# Reshaping a nanobody against a DUF3572 protein

The starting design is a nanobody that sits against a largely helical patch of a DUF3572 domain-containing protein from Devosiaceae. Every structure and every effect on binding described here comes from computer prediction, not measurement.

Target sequence: MRDRVDTQELLAVGDACLSWLAADVNELERFMALAGYSPQRLRESVGTRALAEGLVDYFGRHEALLLAMCANAGLDVNRVMRLWHGLNPQS

Starting nanobody: QLQLVESGGGLVQAGGSMRLSCAASGSIEYDIMGWHRQAPGKQRELVAAILGTIISYDDSVKGRFTISRDNTKNTVYLQMNSLKVEDTAVYYCARIELGDTLKEYWGQGTQVTVSS

The two are predicted to dock like this:
């Protein structure tokens, strides 16, 4: 149930994910290809819940990337995984 | 043709401060702007990046360096405090344009040398 996911926390984690990708063009391109974002669509989507959901889903499925981002951003990886599971309850 | 011009580099003693500027010839409001550095014998590495209000720092500079942007002047800054010899590098301004395609632009670089 996506209504259980705190929007404020989701947007904050999405911003941290995007902050990581802004620093790594190759990873940004991989995210865009998988999630179906053109650069222009990405630019127009900054700050939206839809982008934050896509970012959290991407990082949640890539453990090494998630750990690196969390370490850099000072985020508790267990809290991010709880958000990810809230977006993906059958996973 | 968008141009990026860095300035503000030079020689500074360890513990000192320095501010780098990167002037763009056009609007940077919706782009990813960043500072990278390359020390002798090392690969170029990210120092800081900014996209809108979203800011990223490499762990080695957190708490010492601050990236900021003035959209009215199309300029990005890097304030570097508590400089260490290990911060010695050529510093590059970078722009990632989020248009029809993703395109990277780089400045020529400015040398920062931190003496002990």
């Amino acid at each position: 149930m996506r209504d259980r996911v705190d929007t404020q926390e989701l947007l904050a984690v999405g911003d941290a994910c995007l902050s990581w990708l802004a620093a790594d063009v190759n990873e940004l391109e991989r995210f865009m290809a998988l999630a179906g974002y053109s650069p222009q669509r990405l630019r127009e989507s900054v700050g939206t819940r839809a982008l934050a959901e896509g970012l959290v889903d991407y990082f949640g499925r890539h453990e090494a990337l998630l750990l690196a981002m969390c370490a850099n951003a000072g985020l508790d990886v267990n809290r991010v995984m709880r958000l990810w599971h809230g977006l993906n309850p059958q996973s | 043709q968008l141009q990026l011009v860095e300035s503000g580099g030079g020689l500074v003693q360890a513990g000192g401060s320095m501010r780098l500027s990167c002037a763009a010839s056009g609007s940077i409001e919706y782009d990813i702007m960043g500072w990278h550095r390359q020390a002798p014998g090392k690969q170029r590495e990210l120092v800081a990046a900014i996209l809108g209000t979203i800011i990223s720092y490499d762990d080695s500079v957190k708490g010492r360096f601050t990236i900021s942007r003035d959209n009215t002047k199309n300029t990005v800054y890097l304030q570097m405090n508590s400089l260490k010899v290990e911060d010695t590098a050529v510093y590059y301004c970078a722009r990632i344009e989020l248009g029809d395609t993703l395109k990277e632009y780089w400045g020529q670089g400015t040398q920062v040398t931190v003496s002990s």

Residues are numbered sequentially along each chain, not by an antibody scheme. The nanobody's CDR2 loop lies across target D15, L18 and S19, while CDR1 touches target A22 and R43. CDR3 reaches target V25, E29, P39, Q40 and R43, and the framework meets target A23 and N72. Each variant is built on, and compared with, the best design so far, called the template.

## 1. I32L+S56K

Binder I32 rests on target A22, while binder S56 touches target S19 and hydrogen-bonds to its backbone. The pair of replacements is predicted to weaken binding. L32 still meets A22, and K56 spreads over target S19, W20 and A23, but the hydrogen bond disappears and binder L102 leaves target P39. Either replacement could be responsible.

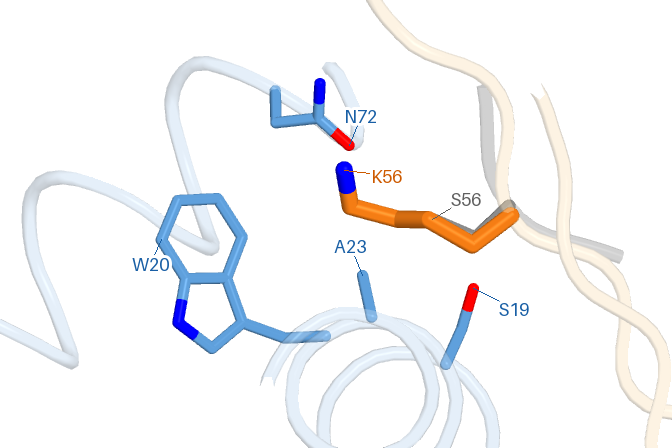
S56K beside target S19, W20, A23 and N72, with the old side chain gray, the new one orange and target residues blue. Each close-up shows one of several predicted models, with close polar atoms joined by dashes; the text follows the consensus of the predictions, so the two can differ.

## 2. Y30D+I54Y

Binder Y30 leans on target R43, and binder I54 nestles against target D15, L18 and S19. Computed binding goes down sharply, and the variant has no reliable placement. Losing one aromatic ring or crowding in another might explain it.

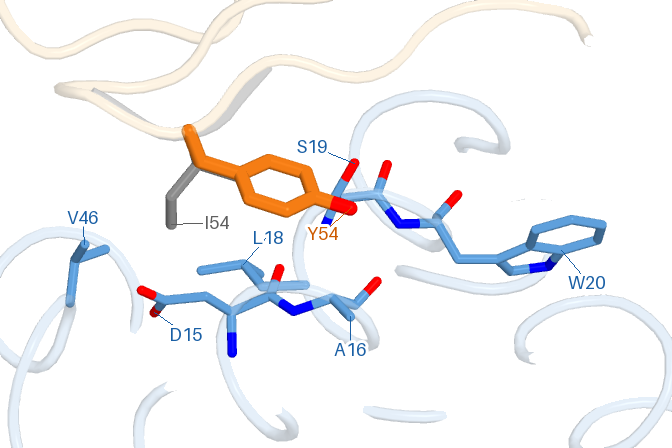
I54Y, laid onto the template's pose, near target D15, L18, S19 and V46.

## 3. A49V+I54M

Binder A49 only grazes target A22, while binder I54 covers target D15, L18 and S19. The variant ranks about level with the template, which stays. V49 picks up S19 as M54 lets it go. Nearby contacts rearrange, with hydrogen bonds lost at target S19 and gained at target N72, so the changes may cancel.

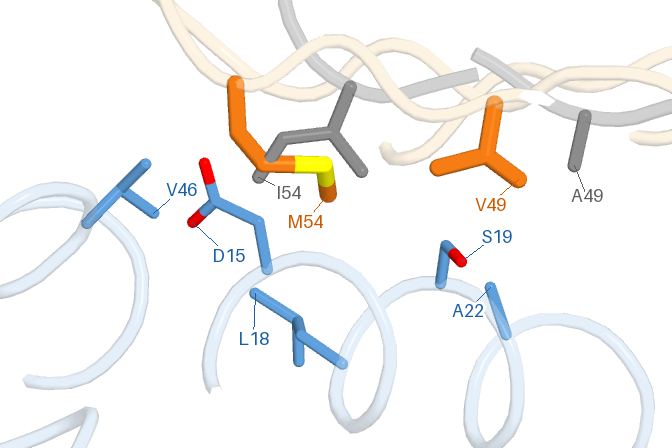
A49V+I54M among target D15, L18, S19, A22 and V46.

## 4. I54Y+G99W

Binder I54 sits against the target helix around L18, and binder G99 makes a backbone-to-backbone hydrogen bond with target Q40. This is a much poorer predicted binder, with no dependable binding geometry. Both replacements add bulky rings, and either may be hard to accommodate.

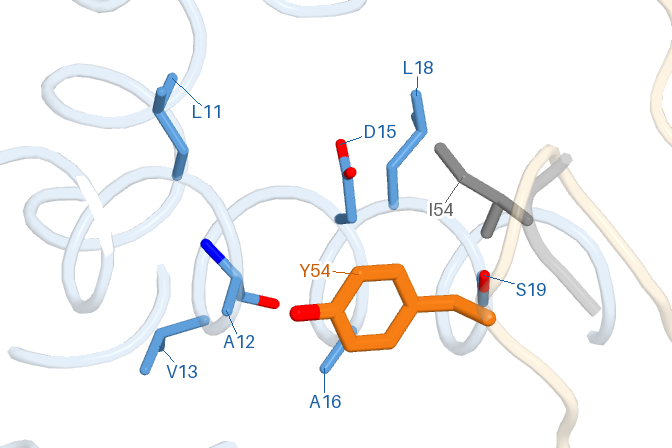
I54Y near target L11, A12, D15, L18 and S19.

## 5. A49Y

The small methyl group of binder A49 lies just within reach of target A22. Tyrosine here is predicted to weaken binding greatly, and the arrangement of the complex becomes uncertain. Since valine is tolerated alongside I54M, the likely problem is too little room for a large ring.

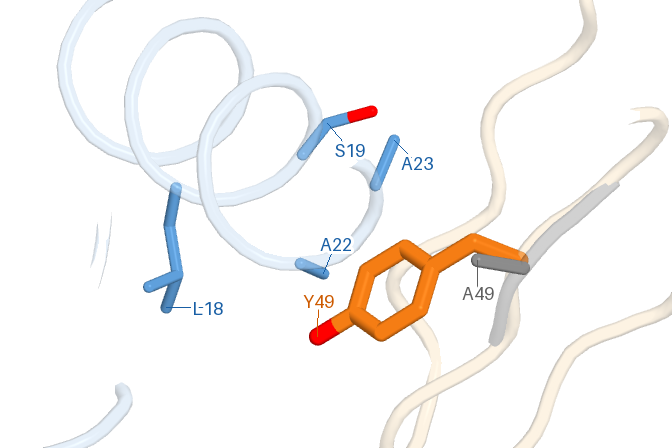
A49Y, superimposed on the template's pose, with target L18, S19, A22 and A23.

## 6. I32D+T101I

Binder I32 covers target A22, and binder T101 brushes target P39. The variant ranks far lower. Its contacts cannot be trusted, but pressing a charged aspartate against alanine's methyl group is plausibly costly. T101I may also contribute.

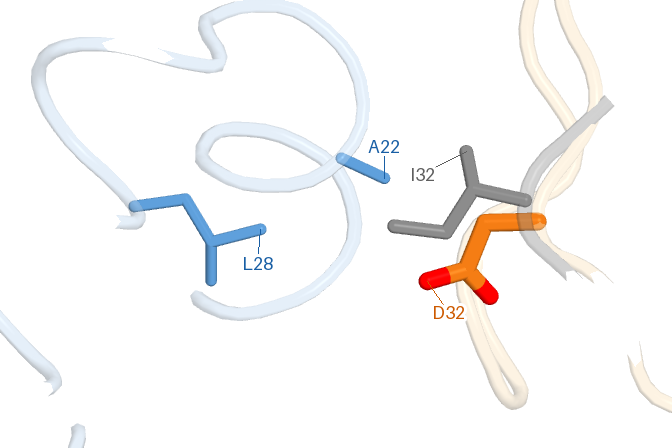
I32D, placed in the template's pose, near target A22 and L28.

## 7. I32R+E104D

Binder I32 makes a nonpolar contact with target A22, while binder E104 scarcely reaches target V25. The result is expected to be a much weaker binder, and no convincing pose emerges. Position 32 may dislike charge of either sign, although neither charged replacement is tested alone.

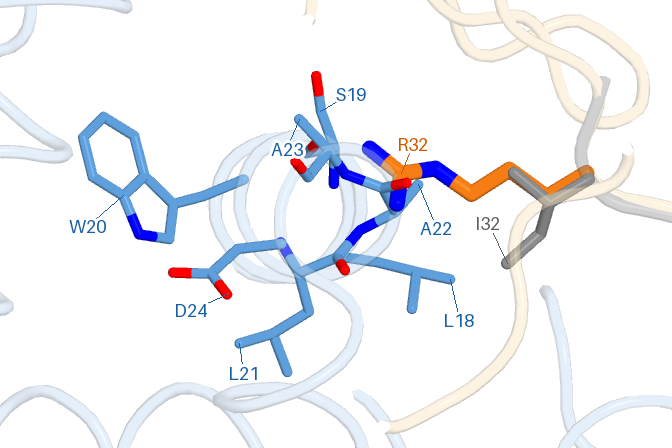
I32R, overlaid on the template's pose, beside the target stretch from L18 to D24.

## 8. G99Y

Binder G99, in CDR3, bonds through its backbone to target Q40. With tyrosine there, computed binding is essentially unchanged, and the template stays. Y99 gives up the hydrogen bond and lies against target R43, apparently an even trade.

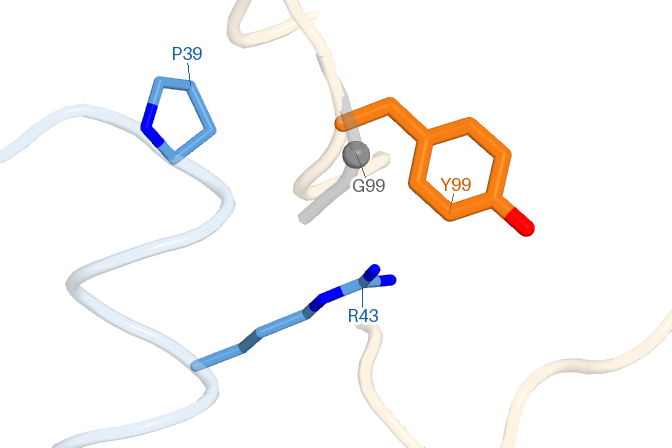
G99Y with target P39 and R43.

## 9. Y30D+D100G

Binder Y30 contacts target R43, and binder D100 skims target P39 and Q40. The variant is a far poorer predicted binder and cannot be positioned with confidence. Aspartate might seem a natural partner for arginine, but the lost ring, or a CDR3 loosened by glycine, could outweigh any attraction.

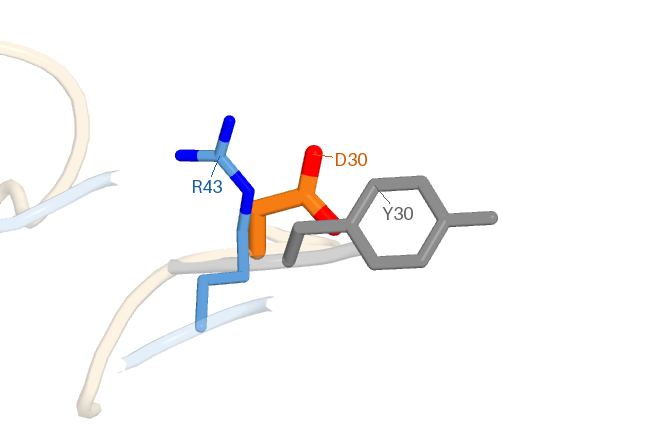
Y30D with target R43.

## 10. I54Y+S56T

Binder I54 touches target D15, L18 and S19, and binder S56 bonds to the S19 backbone. This pair ranks lower. T56 preserves its bond, while Y54 hydrogen-bonds to D15 and reaches target V46 but leaves L18 and S19. Binder I55 also loses its backbone bond to S19. Every variant containing I54Y has fallen behind, suggesting that tyrosine fits this helix poorly, though it always comes with another replacement.

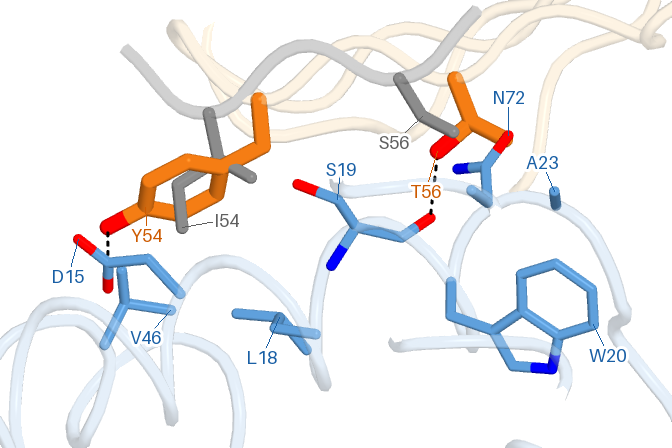
I54Y+S56T near target D15, L18, S19, W20 and V46.

## 11. I55L+S56A

Binder I55 and S56 both hydrogen-bond to target S19, the former through its own backbone. Together, the replacements are predicted to strengthen binding greatly, and this variant becomes the template. L55 keeps the backbone bond, while A56 touches S19 without bonding to it. The contacts alone do not explain the gain. Perhaps serine's hydrogen bond does not repay the cost of taking its hydroxyl out of water.

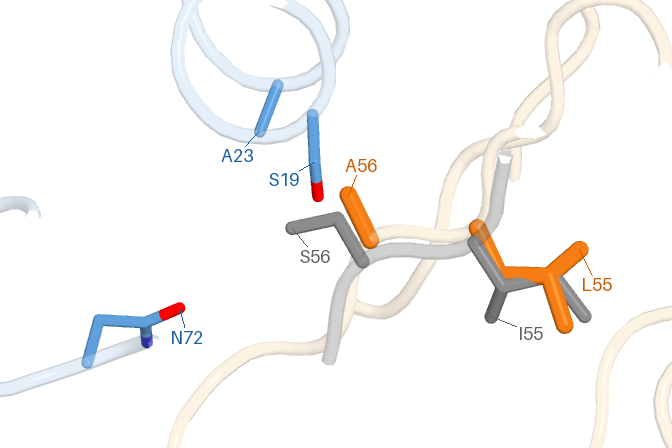
I55L+S56A beside target S19, A23 and N72.

## 12. A56F+G99T

Binder A56 touches only target S19, and binder G99 holds its backbone bond to target Q40. Computed binding goes up, and both replacements carry forward. F56 spans target S19, W20 and A23, whereas T99 loses the bond and merely grazes target P39 and R43. Binder L98 also slips off P39. The phenyl ring covering a largely nonpolar patch seems the likelier benefit, but this pair cannot establish that.

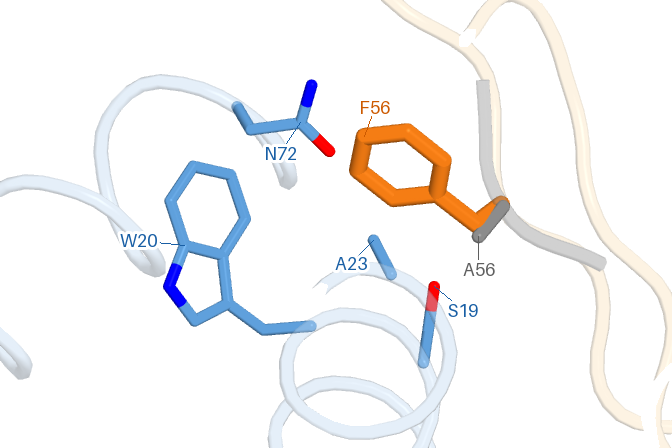
A56F against target S19, W20, A23 and N72.

## 13. Y30D+D100L

Binder Y30 still leans on target R43, and binder D100 hardly touches target P39. Predicted binding holds about steady, so the template is kept. D30 maintains contact with R43, and L100 finds no lasting partner. The earlier setbacks involving Y30D may therefore reflect the accompanying replacements, or a less forgiving template.

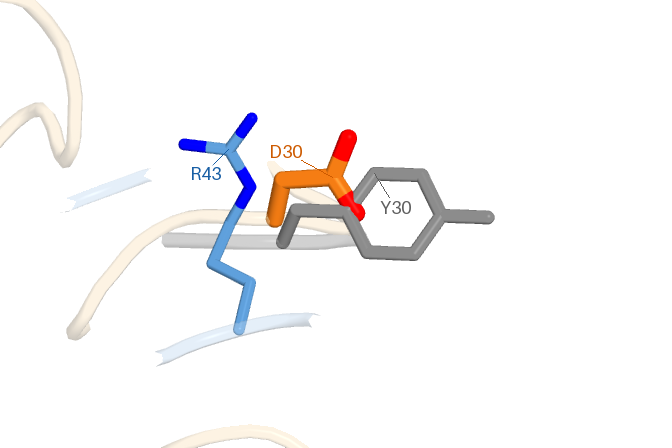
Y30D next to target R43.

## 14. F56A

Binder F56 covers target S19, W20 and A23. Returning it to alanine is predicted to weaken binding substantially. A56 reaches only S19, and binder Y57 and D59 lose their hydrogen bonds to target N72. This lone replacement shows that the ring matters in this template, probably both by covering the patch and by steadying its neighbors.

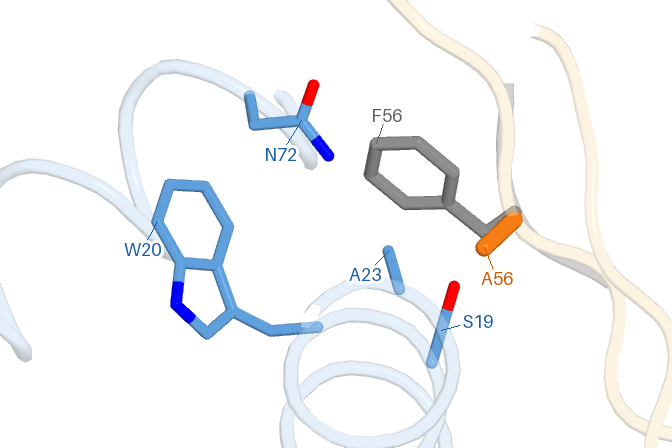
F56A with target S19, W20, A23 and N72.

## 15. L55I

Binder L55 hydrogen-bonds to target S19 through its backbone. Restoring isoleucine leaves the ranking about the same, and the template retains leucine. The bond persists, as one might expect when the side chain takes no part in it. This hints that S56A drives the gain in variant 11, although the surrounding sequence now differs.

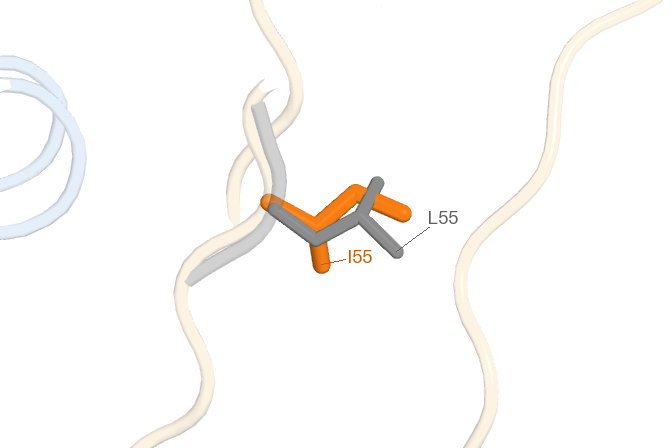
L55I, with no target residue close enough to be drawn.

## 16. G52Q

Binder G52, in CDR2, has no consistent contact with the target. The glutamine variant is expected to be a stronger binder and becomes the template. Q52 hydrogen-bonds to the backbone of target R43 and rests on target V46, while binder L98 loses a backbone bond to R43. Glutamine's reach and polar tip probably bridge a gap that glycine leaves open.

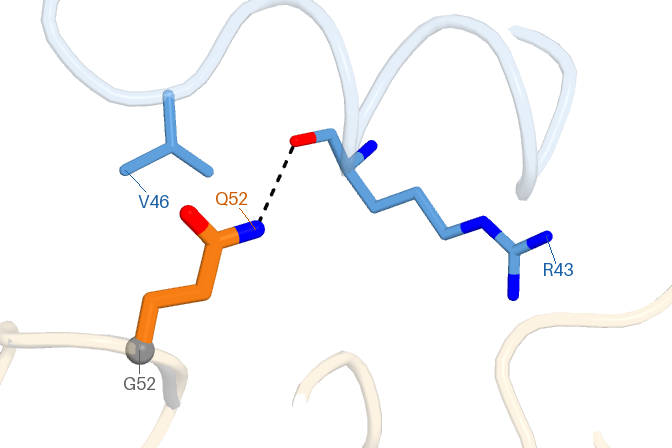
G52Q beside target R43 and V46.

## 17. Y30G+F56Y

Binder Y30 lies against target R43, and binder F56 against target S19, W20 and A23. Computed binding hardly moves, and neither replacement is kept. Y56 covers the same patch, while G30 retains only a glancing contact with R43. The simplest reading is that either ring serves at position 56 and that this template can spare the ring at position 30.

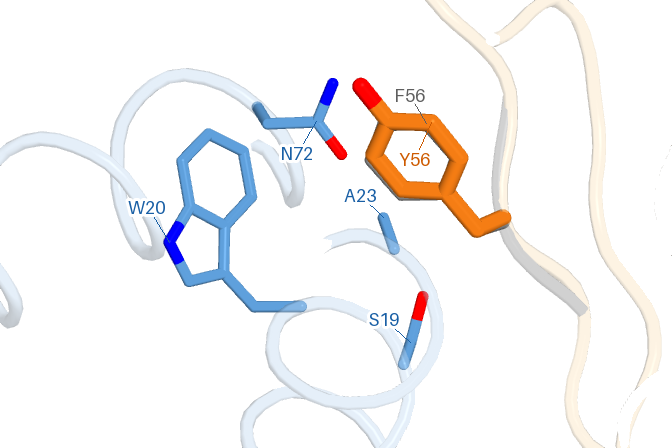
F56Y near target S19, W20, A23 and N72.

## What the target wants from a binder

The best design overall is variant 16, which carries G52Q+I55L+S56F+G99T relative to the start. It is a far better predicted binder than the starting nanobody, and its interface is modelled with confidence.

Final nanobody: QLQLVESGGGLVQAGGSMRLSCAASGSIEYDIMGWHRQAPGKQRELVAAILQTILFYDDSVKGRFTISRDNTKNTVYLQMNSLKVEDTAVYYCARIELTDTLKEYWGQGTQVTVSS

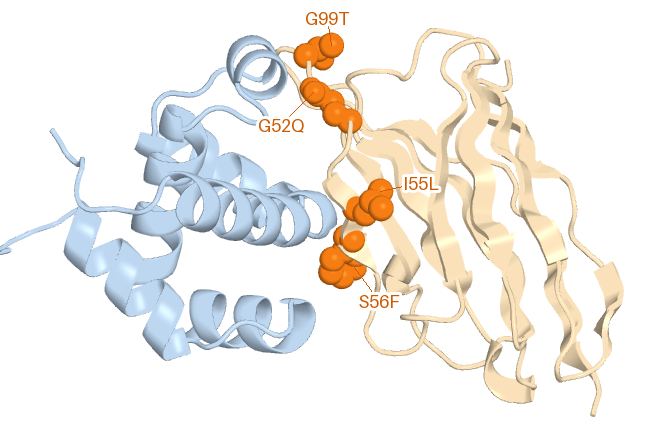
The whole final complex, with the target pale blue, the binder pale orange and side chains that differ from the start as orange spheres.

The predictions favor a close fit along the binder's CDR2. Position 56 does best with an aromatic ring over target S19, W20 and A23, either phenylalanine or, apparently, tyrosine. Glutamine at binder position 52 reaches target R43 and V46. Binder position 54 suits a nonpolar, nonaromatic side chain such as isoleucine or methionine against target D15 and L18, while position 55 works through its backbone and accepts leucine or isoleucine.

Around this core, the best design keeps nonpolar binder I32, L46, L51 and I96 against target A22, A23, L18 and V25, respectively, and binder Y57, D59 and K62 hydrogen-bond to target N72. Of these, only I32 is varied, so the others' importance is inferred from the structure. Binder position 99 looks fairly permissive, as does position 30 in the later templates.

The predictions argue most directly against a bulky ring at binder position 49 and against shrinking F56 to alanine. With less certainty, because the evidence comes from paired replacements, they also favor keeping tyrosine out of position 54 and charge out of position 32.